A phenylalanine sits in the middle of a strand on this target, with a tyrosine and an aspartate just before it and a lysine just after it. A binder that wants the greasy ring must therefore also cope with a negative charge on one side and a positive charge on the other. The target is a ubiquitin-like domain-containing protein from an unclassified Candidatus Arthromitus, and the binder is an antibody Fv made of a VH and a VL domain. Nothing here was tested at the bench: the structures, and every judgement of how well a candidate binds, came out of computer models.

Target sequence: MVYIQVCIPEKNRIYDFKISTQLNIATLKSLILEAVYNVKYDNEFIRENYLFLSFNDNKKLEDDLTIDDYAIHNGEKFLLI
Starting design, VH and VL: VH: QVQLVQSGAEVKKPGSSVKVSCKASGGTFSRHAISWVRQAPGQGLEWMGWIILSSGETNYAQKFQGRVIITADESSNTAYMELNSLKSEDTAVYYCAKGGFASFSNYAIEYLTPIDIWGQGTMVTVSS VL: DIVLTQTPLSLPVSLGDQASISCRSSQSLLDSDGFSVYHWYLQKPGQSPKLLIYKVSNRESGVPDRFSGSGSGTDFTLKISRVEAEDLGVYFCSQRTFDLTTTFGAGTKLELK

Predicted complex (target, then binder):
Amino acid sequence: MVYIQVCIPEKNRIYDFKISTQLNIATLKSLILEAVYNVKYDNEFIRENYLFLSFNDNKKLEDDLTIDDYAIHNGEKFLLI
Amino acid sequence: QVQLVQSGAEVKKPGSSVKVSCKASGGTFSRHAISWVRQAPGQGLEWMGWIILSSGETNYAQKFQGRVIITADESSNTAYMELNSLKSEDTAVYYCAKGGFASFSNYAIEYLTPIDIWGQGTMVTVSS
Amino acid sequence: DIVLTQTPLSLPVSLGDQASISCRSSQSLLDSDGFSVYHWYLQKPGQSPKLLIYKVSNRESGVPDRFSGSGSGTDFTLKISRVEAEDLGVYFCSQRTFDLTTTFGAGTKLELK
């Protein structure tokens, strides 16, 4: 499990999550959106409309990769846009 | 817009039970936590417990363990709080409130956000 | 169990005063997860509580900038730089953990002198 912070500019808010390192980015995006927007979007809609970026350098995290693949540490901050 | 709407006020006798409902609307709530919090007249807030709507998983405050039963009907997005063996000191406004999120797949995720959406409250009066 | 101790329990003020409310947690100063889990709520008469400040110092949307939160370890403070009539009510500090257990302080009543 790892702690992350996710900034969602649409909500003007930063959200805290404790997540499995085995999650792929596509699943992570789906779960965050369900938690925050109270809606379960389909995968195609999410892929077309939301990017998951590293907060500090705006580099895109790829949907098929996992949290482990990026060596994410506790307290790391992201953008969901 | 997300809303929590609670059942109406109740007057109860000591020794009886009360069951308060809380309906969530304006979205999908299957993995979200609904908490119950009470406030006696002129007193502070007491957290009683939470439920995750989809799993039915609960966590009760120690003070209420054995007297409170929190249940859910996921299909209607409704949580219920039942308090048994009522005493006059159980006279309070009972709030449901939304905050928190959990997945029960192999990839657990927690959403550590404070309680941010509150129902309107349900007055429960316990008198002989 | 975690205990949150608020001081004062009653805070009489004049409009335009500064106000300061303290919350002390019974837990250790060490935060094992590195995240702050302390929040502030305002309950106006006849209303449900409303979130003011989350994670110690972050104002909820629509909360005026005269409200500020600060603190670290076990000691947390809510400040109001210039009290207005709409600010009167009961303020609660709160702690919430990842198992979603929640504790509230006893409340501080902000009221006119």
């Amino acid at each position: 499990m790892v702690y992350i912070q996710v900034c969602i500019p649409e909500k003007n808010r930063i959200y805290d999550f404790k997540i499995s390192t085995q999650l792929n980015i596509a699943t992570l995006k789906s779960l965050i959106l369900e938690a925050v927007y109270n809606v379960k979007y389909d995968n195609e809609f999410i892929r077309e409309n939301y990017l998951f970026l590293s907060f500090n350098d705006n580099k895109k995290l790829e949907d098929d990769l996992t949290i482990d693949d990026y060596a994410i540490h506790n307290g790391e901050k992201f953008l969901l846009i | 817009q997300v809303q929590l709407v609670q059942s109406g006020a109740e007057v109860k006798k000591p020794g009886s039970s009360v069951k308060v409902s809380c309906k969530a609307s304006g979205g999908t709530f299957s993995r979200h936590a609904i908490s119950w919090v009470r406030q006696a007249p002129g007193q502070g807030l007491e957290w009683m417990g939470w439920i995750i709507l989809s799993s039915g998983e609960t966590n009760y405050a120690q003070k209420f363990q054995g007297r409170v039963i929190i249940t859910a009907d996921e299909s209607s997005n409704t949580a219920y709080m039942e308090l048994n063996s009522l005493k006059s000191e159980d006279t309070a406004v009972y709030y449901c409130a939304k905050g928190g999120f959990a997945s029960f797949s192999n990839y657990a995720i927690e959403y550590l956000t404070p309680i941010d959406i509150w129902g309107q409250g349900t007055m429960v009066t316990v008198s002989s | 169990d975690i205990v949150l101790t608020q001081t004062p329990l009653s805070l009489p003020v004049s409009l335009g005063d500064q106000a300061s409310i303290s919350c002390r947690s019974s837990q250790s100063l060490l935060d094992s997860d590195g995240f702050s889990v302390y929040h502030w709520y305002l309950q106006k008469p006849g209303q449900s509580p409303k979130l003011l400040i989350y994670k110690v110092s972050n104002r909820e949307s629509g909360v005026p900038d005269r409200f500020s939160g600060s603190g670290s370890g076990t000691d947390f403070t809510l400040k109001i730089s210039r009290v207005e009539a709409e600010d009167l009510g009961v303020y609660f500090c709160s702690q919430r953990t990842f198992d979603l257990t929640t504790t509230f302080g006893a409340g501080t009543k902000l009221e006119l002198k």

Numbering runs sequentially along each chain, not by an antibody scheme. The phenylalanine is F17 of the target, in the strand that runs through I14, Y15, D16, F17, K18 and I19. Nearby helices supply L28, L31, I32, E34 and A35. In the modelled starting complex, the long third loop of VH lay along the strand, with backbone-to-backbone hydrogen bonds to D16, K18 and S20. VH I109 sat against F17, I19 and L31, while VH R31 formed a salt bridge with E34. From the other domain, VL K55 paired with D16.

The first candidate carried three VH mutations, T28Q, F101L and Y111H. T28 had shared a backbone hydrogen bond with N38, F101 had covered L31, E34 and A35, and Y111 had rested on Y15, F17 and A35. The candidate ranked level with the parent, which was kept. The complex settled into a shifted pose in which Q28 only grazed N38 and L101 had no lasting contact. H111 kept Y15 and F17 but lost A35, and the side chain of VH H32 let go of the backbone of A35. In partial exchange, VH S105 reached L31 and VH L112 reached Y3. These gains may have offset the losses, but three mutations and a moved pose cannot be separated.

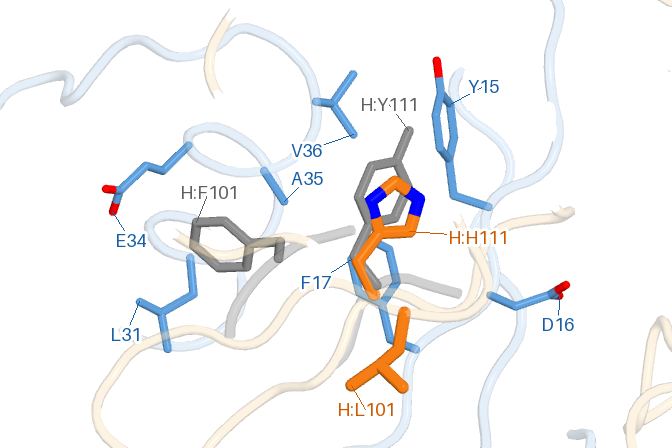
Close-up of VH Y111H and F101L near target residues Y15, D16, F17, L31, E34, A35 and V36, with the old side chains in gray, the new ones in orange and the target's residues in blue. In every panel, a dashed line is a polar contact in that particular model; the discussion ignores those that don't recur across predictions.

Next, VH Y111I was combined with VL D33R and F98P. Y111 again covered Y15, F17 and A35, VL D33 touched Y3, and VL F98 lay against K18. No real difference from the parent was predicted, so the starting design still stood. I111 held all three of the tyrosine's neighbours, and S105 gained L31. On the VL side, R33 merely brushed N74 and P98 made no stable contact. Isoleucine could evidently fill the tyrosine's place, though any benefit or cost could have been masked by the VL changes.

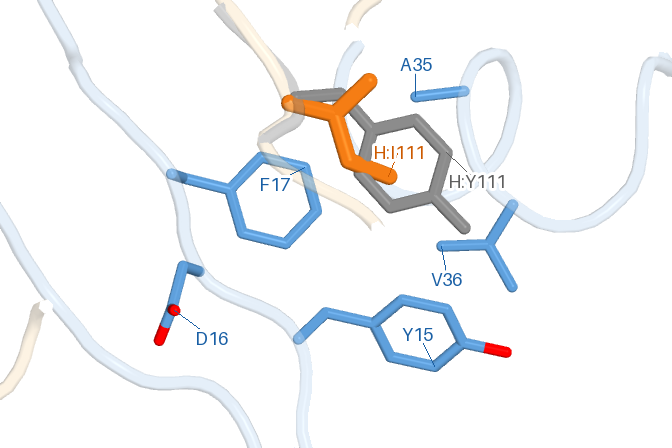
Close-up of VH Y111I near target residues Y15, D16, F17, A35 and V36.

VH Y111L was then tried alone, on the same tyrosine with the same three neighbours. This candidate was predicted to bind better than the parent and replaced it. L111 stayed against Y15 and F17 but gave up A35, and H32 again lost its bond to the backbone of A35. S105 gained L31, and the side chain of VL K55 picked up a hydrogen bond to the backbone of I14. A wholly nonpolar side chain probably suits this greasy patch, although the contact changes were mixed.

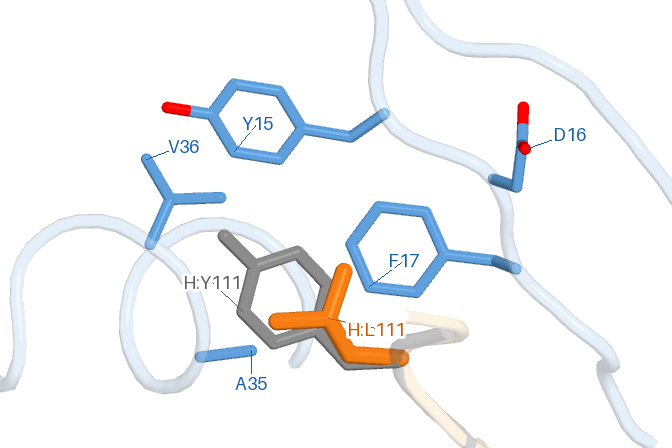
Close-up of VH Y111L near target residues Y15, D16, F17, A35 and V36.

With L111 in the parent, the VL mutation T97S came next. T97 had no lasting contact with the target. The candidate scored about even with the parent and was not carried forward. S97 made no contact either, and the K55 bond to the backbone of I14 disappeared. Threonine and serine are both small and carry a hydroxyl, so a neutral result at a spot away from the target is unsurprising.

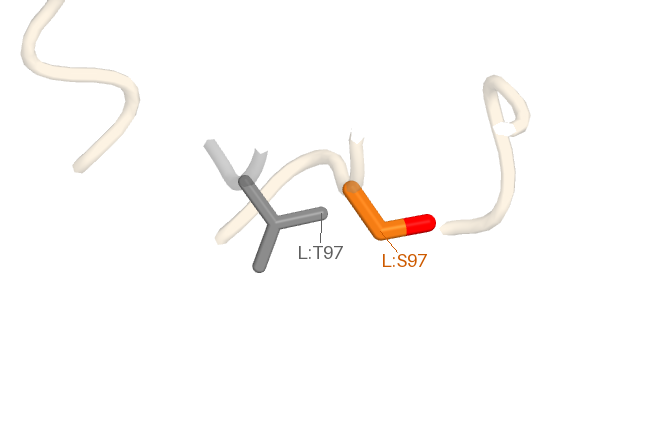
Close-up of VL T97S, where no target residue is close enough to be drawn.

VH E110Y changed a residue that lay against K18 and also bonded to it through the backbone. The modelled interface improved, and Y110 joined the parent. The backbone bond survived, the new ring still covered K18, and it reached M1 as well. The mutation gave up a negative charge beside a lysine, so the likely gain was the broad aromatic surface laid over M1 and the lysine's carbon chain.

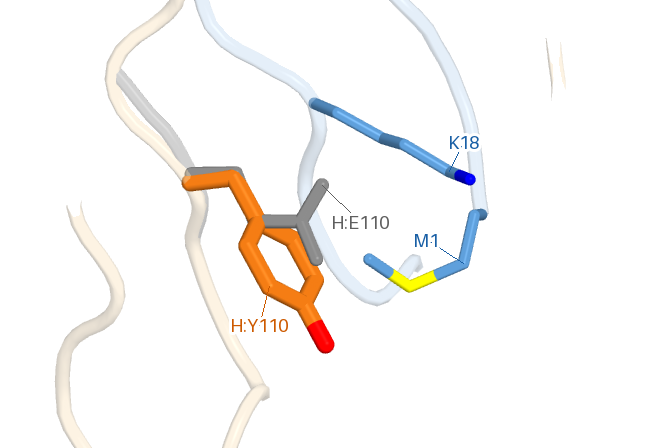
Close-up of VH E110Y near target residues M1 and K18.

VH A108L enlarged a small residue that shared a backbone hydrogen bond with S20 and rested on L23. The prediction put the two designs on a par, and alanine stayed. L108 kept both contacts and added no new partner, so the extra bulk seems to have found little more to cover.

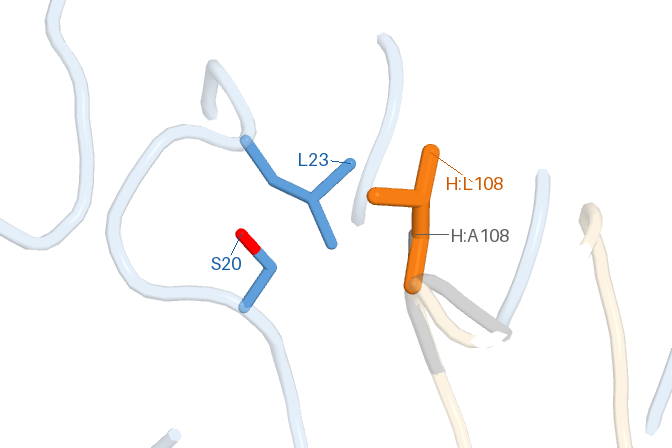
Close-up of VH A108L near target residues S20 and L23.

The VL mutation L100R followed, at a residue without a steady target contact. It ranked lower than the parent and was dropped. R100 made no lasting contact either, so the contacts do not explain the loss.

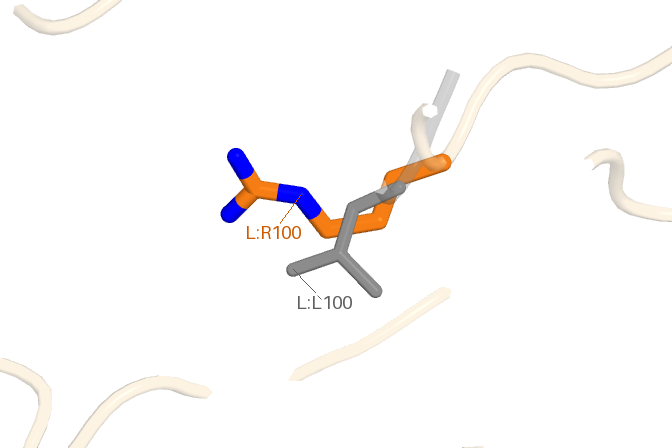
Close-up of VL L100R, where no target residue is close enough to be drawn.

VH L112A cut back a leucine that covered Y3, D16, F17 and K18 while its backbone bonded to D16. The modelled interface deteriorated sharply, and the parent kept its leucine. A112 retained the backbone bond but touched only D16. VH A108 also lost L23, and a new contact between VL Y54 and R13 did not make up for it. The probable reason is lost nonpolar surface over Y3 and F17.

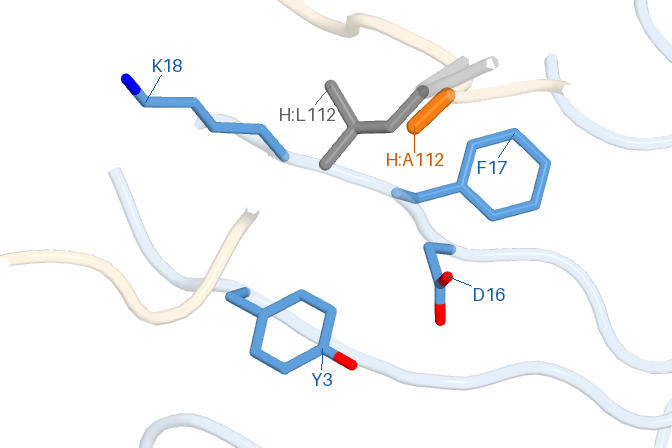
Close-up of VH L112A near target residues Y3, D16, F17 and K18.

The same leucine changed again in a triple candidate, VH Y107F and L112E with VL F35W. Y107 had only skimmed M1, L112 had its contacts as before, and F35 had covered Y3, I4, Q5 and G75. This candidate was predicted to bind far worse than the parent, which remained in place. E112 kept only the backbone bond to D16, F107 grazed S20, W35 held on to Y3 alone, and the backbone of VL F98 lost its bond to Y3. An acid placed beside D16 is a plausible part of the problem, but the shares of the three mutations cannot be told apart.

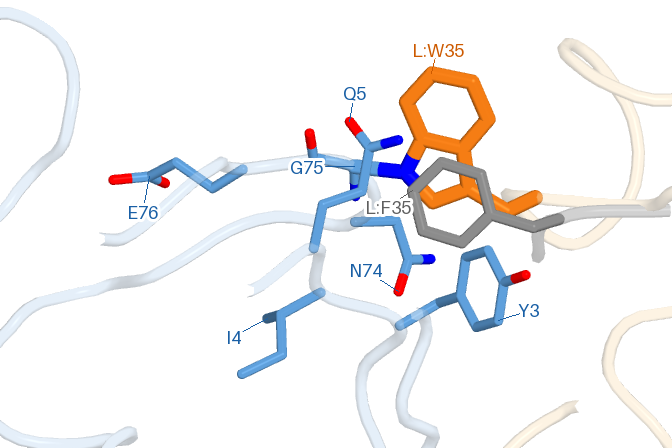
Close-up of VL F35W near target residues Y3, I4, Q5, N74, G75 and E76.

Another triple combined VH S105G with VL D33N and F35Y. S105 had rested on L31, D33 had just reached Y3 and N74, and F35 had its broad contact with Y3, I4, Q5 and G75. The candidate ranked higher than the parent, and all three mutations were carried forward. Yet G105 only skimmed L31, N33 only grazed G75, and Y35 had no lasting contact. The one gain was I109 reaching I32. The listed contacts do not account for the improvement, nor do they show which mutation mattered.

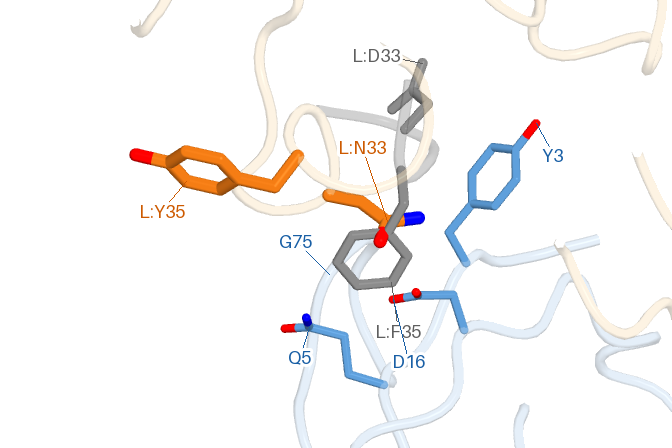
Close-up of VL F35Y and D33N near target residues Y3, Q5, D16 and G75, with the old binder laid onto the new pose.

VH Y110S and L112R were then joined by VL D31E. Y110 covered M1 and K18 and bonded to K18 through its backbone. L112 covered Y3, D16 and F17 with its backbone bond to D16, while D31 touched nothing steadily. The candidate scored far below the parent and was set aside. R112 did form a salt bridge with D16, but it lost Y3, F17 and the backbone bond. S110 moved onto F17, E31 stayed out of contact, and the pose shifted. T28 and H32 gained hydrogen bonds around N38 and A35, while A108 lost L23, I109 lost I32 and F98 lost its bond to Y3. The new charge pair probably could not repay the lost nonpolar cover, though this was again a joint result.

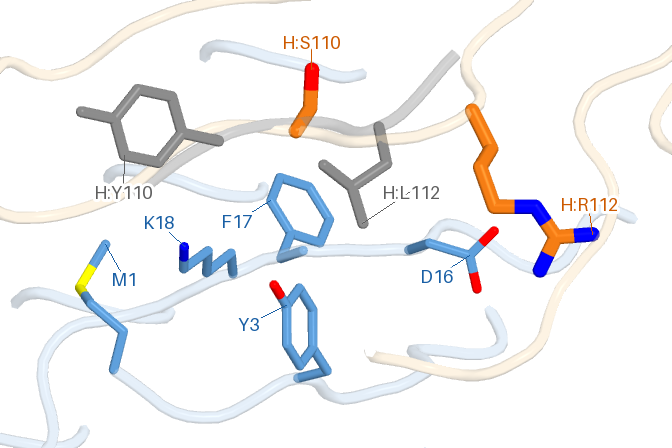
Close-up of VH L112R and Y110S near target residues M1, Y3, D16, F17 and K18.

VH R31Q removed the positive partner of E34 in the salt bridge. The predicted standing hardly moved, and arginine was retained. Q31 had no steady contact, and F98 lost its backbone bond to Y3. A salt bridge at the surface may add little, since the charges must give up water to meet.

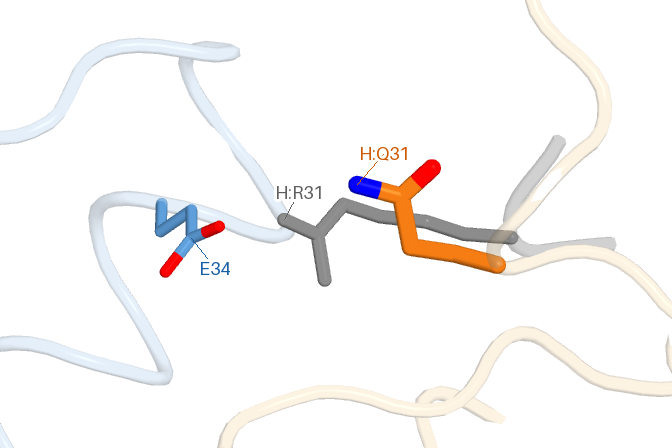
Close-up of VH R31Q near target residue E34.

VH L111M returned to the residue that by now covered Y15, F17 and A35. It came out equal to the parent, which was left unchanged. M111 kept F17 and A35 but not Y15, and F98 again lost its bond to Y3. Both side chains are nonpolar and similar in size, which probably explains the tie.

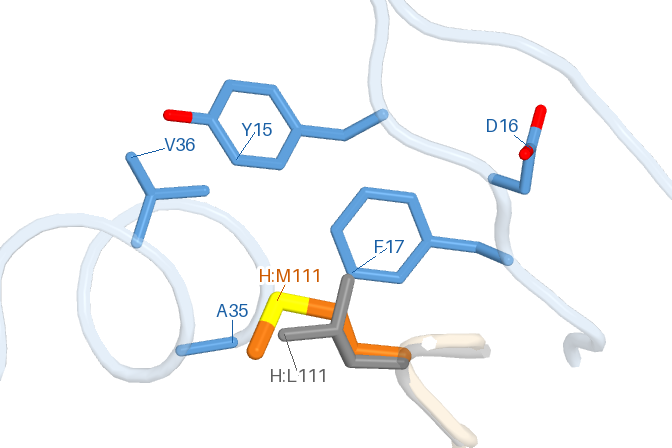
Close-up of VH L111M near target residues Y15, D16, F17, A35 and V36.

VH Y110L tested the tyrosine over M1 and K18 by itself. The candidate was predicted to bind worse, so the ring stayed. L110 kept K18 and the backbone bond but lost M1, and F98 lost its bond to Y3. A smaller side chain without an aromatic ring likely covers too little here.

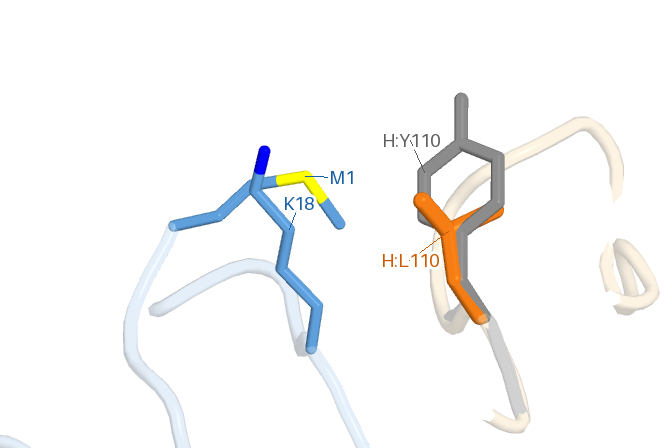
Close-up of VH Y110L near target residues M1 and K18.

VL L100W put a large ring where leucine had only brushed K18. The modelled interface became much poorer, and leucine was kept. W100 did lie against K18, but L112 lost F17, and F98 lost its backbone bonds to both Y3 and K18. The tryptophan's size may have disturbed its neighbours.

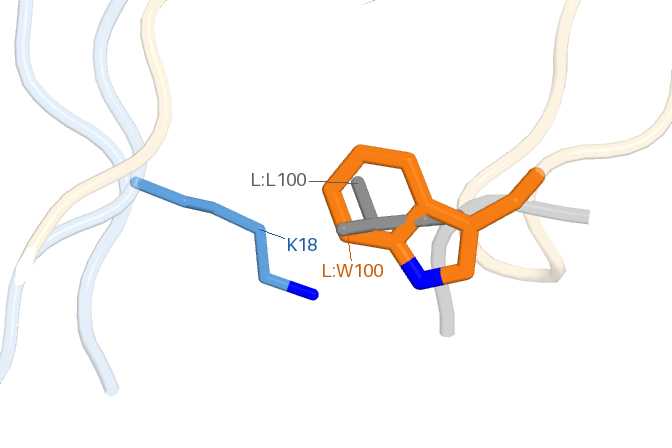
Close-up of VL L100W near target residue K18.

VH F104S stripped the ring from a residue that covered E34 and A35. It ranked far lower than the parent, and the phenylalanine stayed. S104 had no steady contact and the pose shifted. T28 and S30 gained hydrogen bonds to N38 and E34, but A108 lost L23, I109 lost I32 and L112 lost Y3. Serine is small and polar, so the loss of nonpolar bulk is the likely cause.

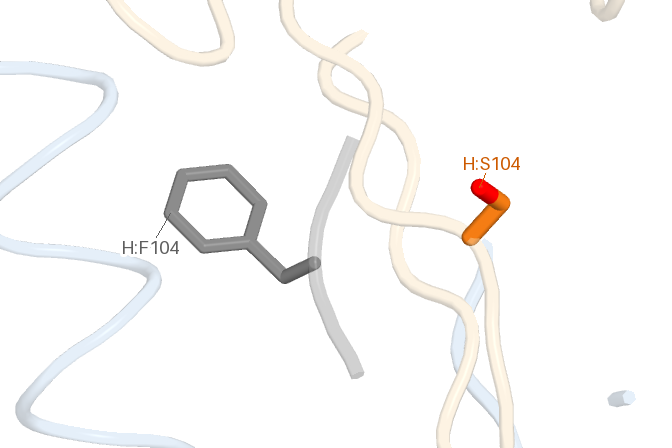
Close-up of VH F104S, with the old binder laid onto the new pose and no target residue close enough to be drawn.

VH L112D placed an acid at the leucine over Y3, D16 and F17, which also bonded to D16 through its backbone. A far weaker binder was predicted, and the parent was retained. D112 sat against Y15 and D16, with like charges close together and the backbone bond gone. The pose shifted, Y107 took over the backbone bond to S20 from A108, and I109 lost F17. Repulsion from D16, added to the loss of nonpolar cover, would fit this result.

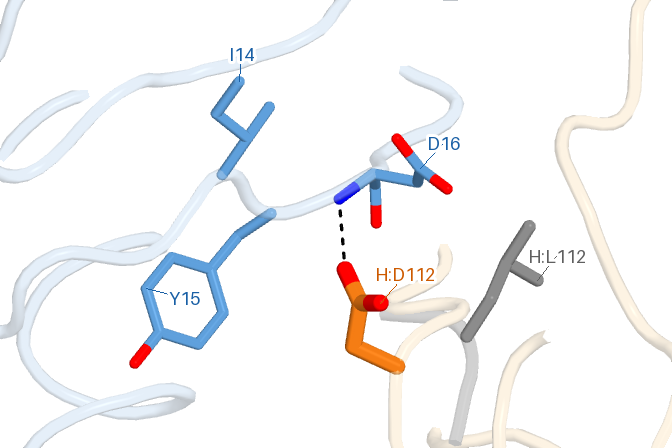
Close-up of VH L112D near target residues I14, Y15 and D16, with the old binder laid onto the new pose.

The best design overall was therefore the parent that carried VH S105G, E110Y and Y111L with VL D33N and F35Y. It was predicted to bind far better than the starting design, with a confidently modelled interface.

Best design, VH and VL: VH: QVQLVQSGAEVKKPGSSVKVSCKASGGTFSRHAISWVRQAPGQGLEWMGWIILSSGETNYAQKFQGRVIITADESSNTAYMELNSLKSEDTAVYYCAKGGFASFGNYAIYLLTPIDIWGQGTMVTVSS VL: DIVLTQTPLSLPVSLGDQASISCRSSQSLLDSNGYSVYHWYLQKPGQSPKLLIYKVSNRESGVPDRFSGSGSGTDFTLKISRVEAEDLGVYFCSQRTFDLTTTFGAGTKLELK

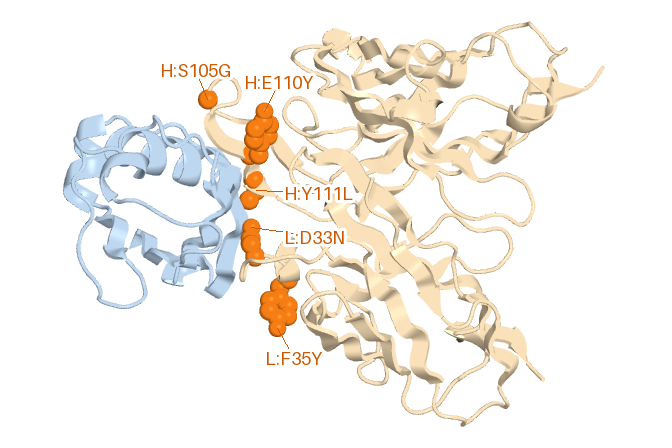
The whole final complex, with the target in pale blue, the binder in pale orange and the side chains that differ from the start as orange spheres.

What this target wanted, as far as the predictions go, was a nonpolar VH third loop lying along the strand around F17. Position 112 mattered most clearly. Leucine was favored over Y3, D16 and F17, while alanine and aspartate alone were each far worse, and glutamate and arginine fared no better in combinations. Position 104 favored a phenylalanine against E34 and A35 over serine. Position 110 favored a tyrosine across M1 and K18 over both glutamate and leucine. Position 111 favored leucine over tyrosine, with methionine its equal, while isoleucine was never tested alone. VH A108 tolerated leucine without benefit, and the salt bridge from R31 to E34 looked dispensable. In VL, L100 was best left alone, since arginine and tryptophan both hurt. VL K55 beside D16 and VH I109 against F17 were never mutated, so their value remains an assumption. The benefit of G105, N33 and Y35 belongs to the three together. The predictions advise against putting acids beside D16, or trading nonpolar cover of F17 and Y3 for a new charge pair.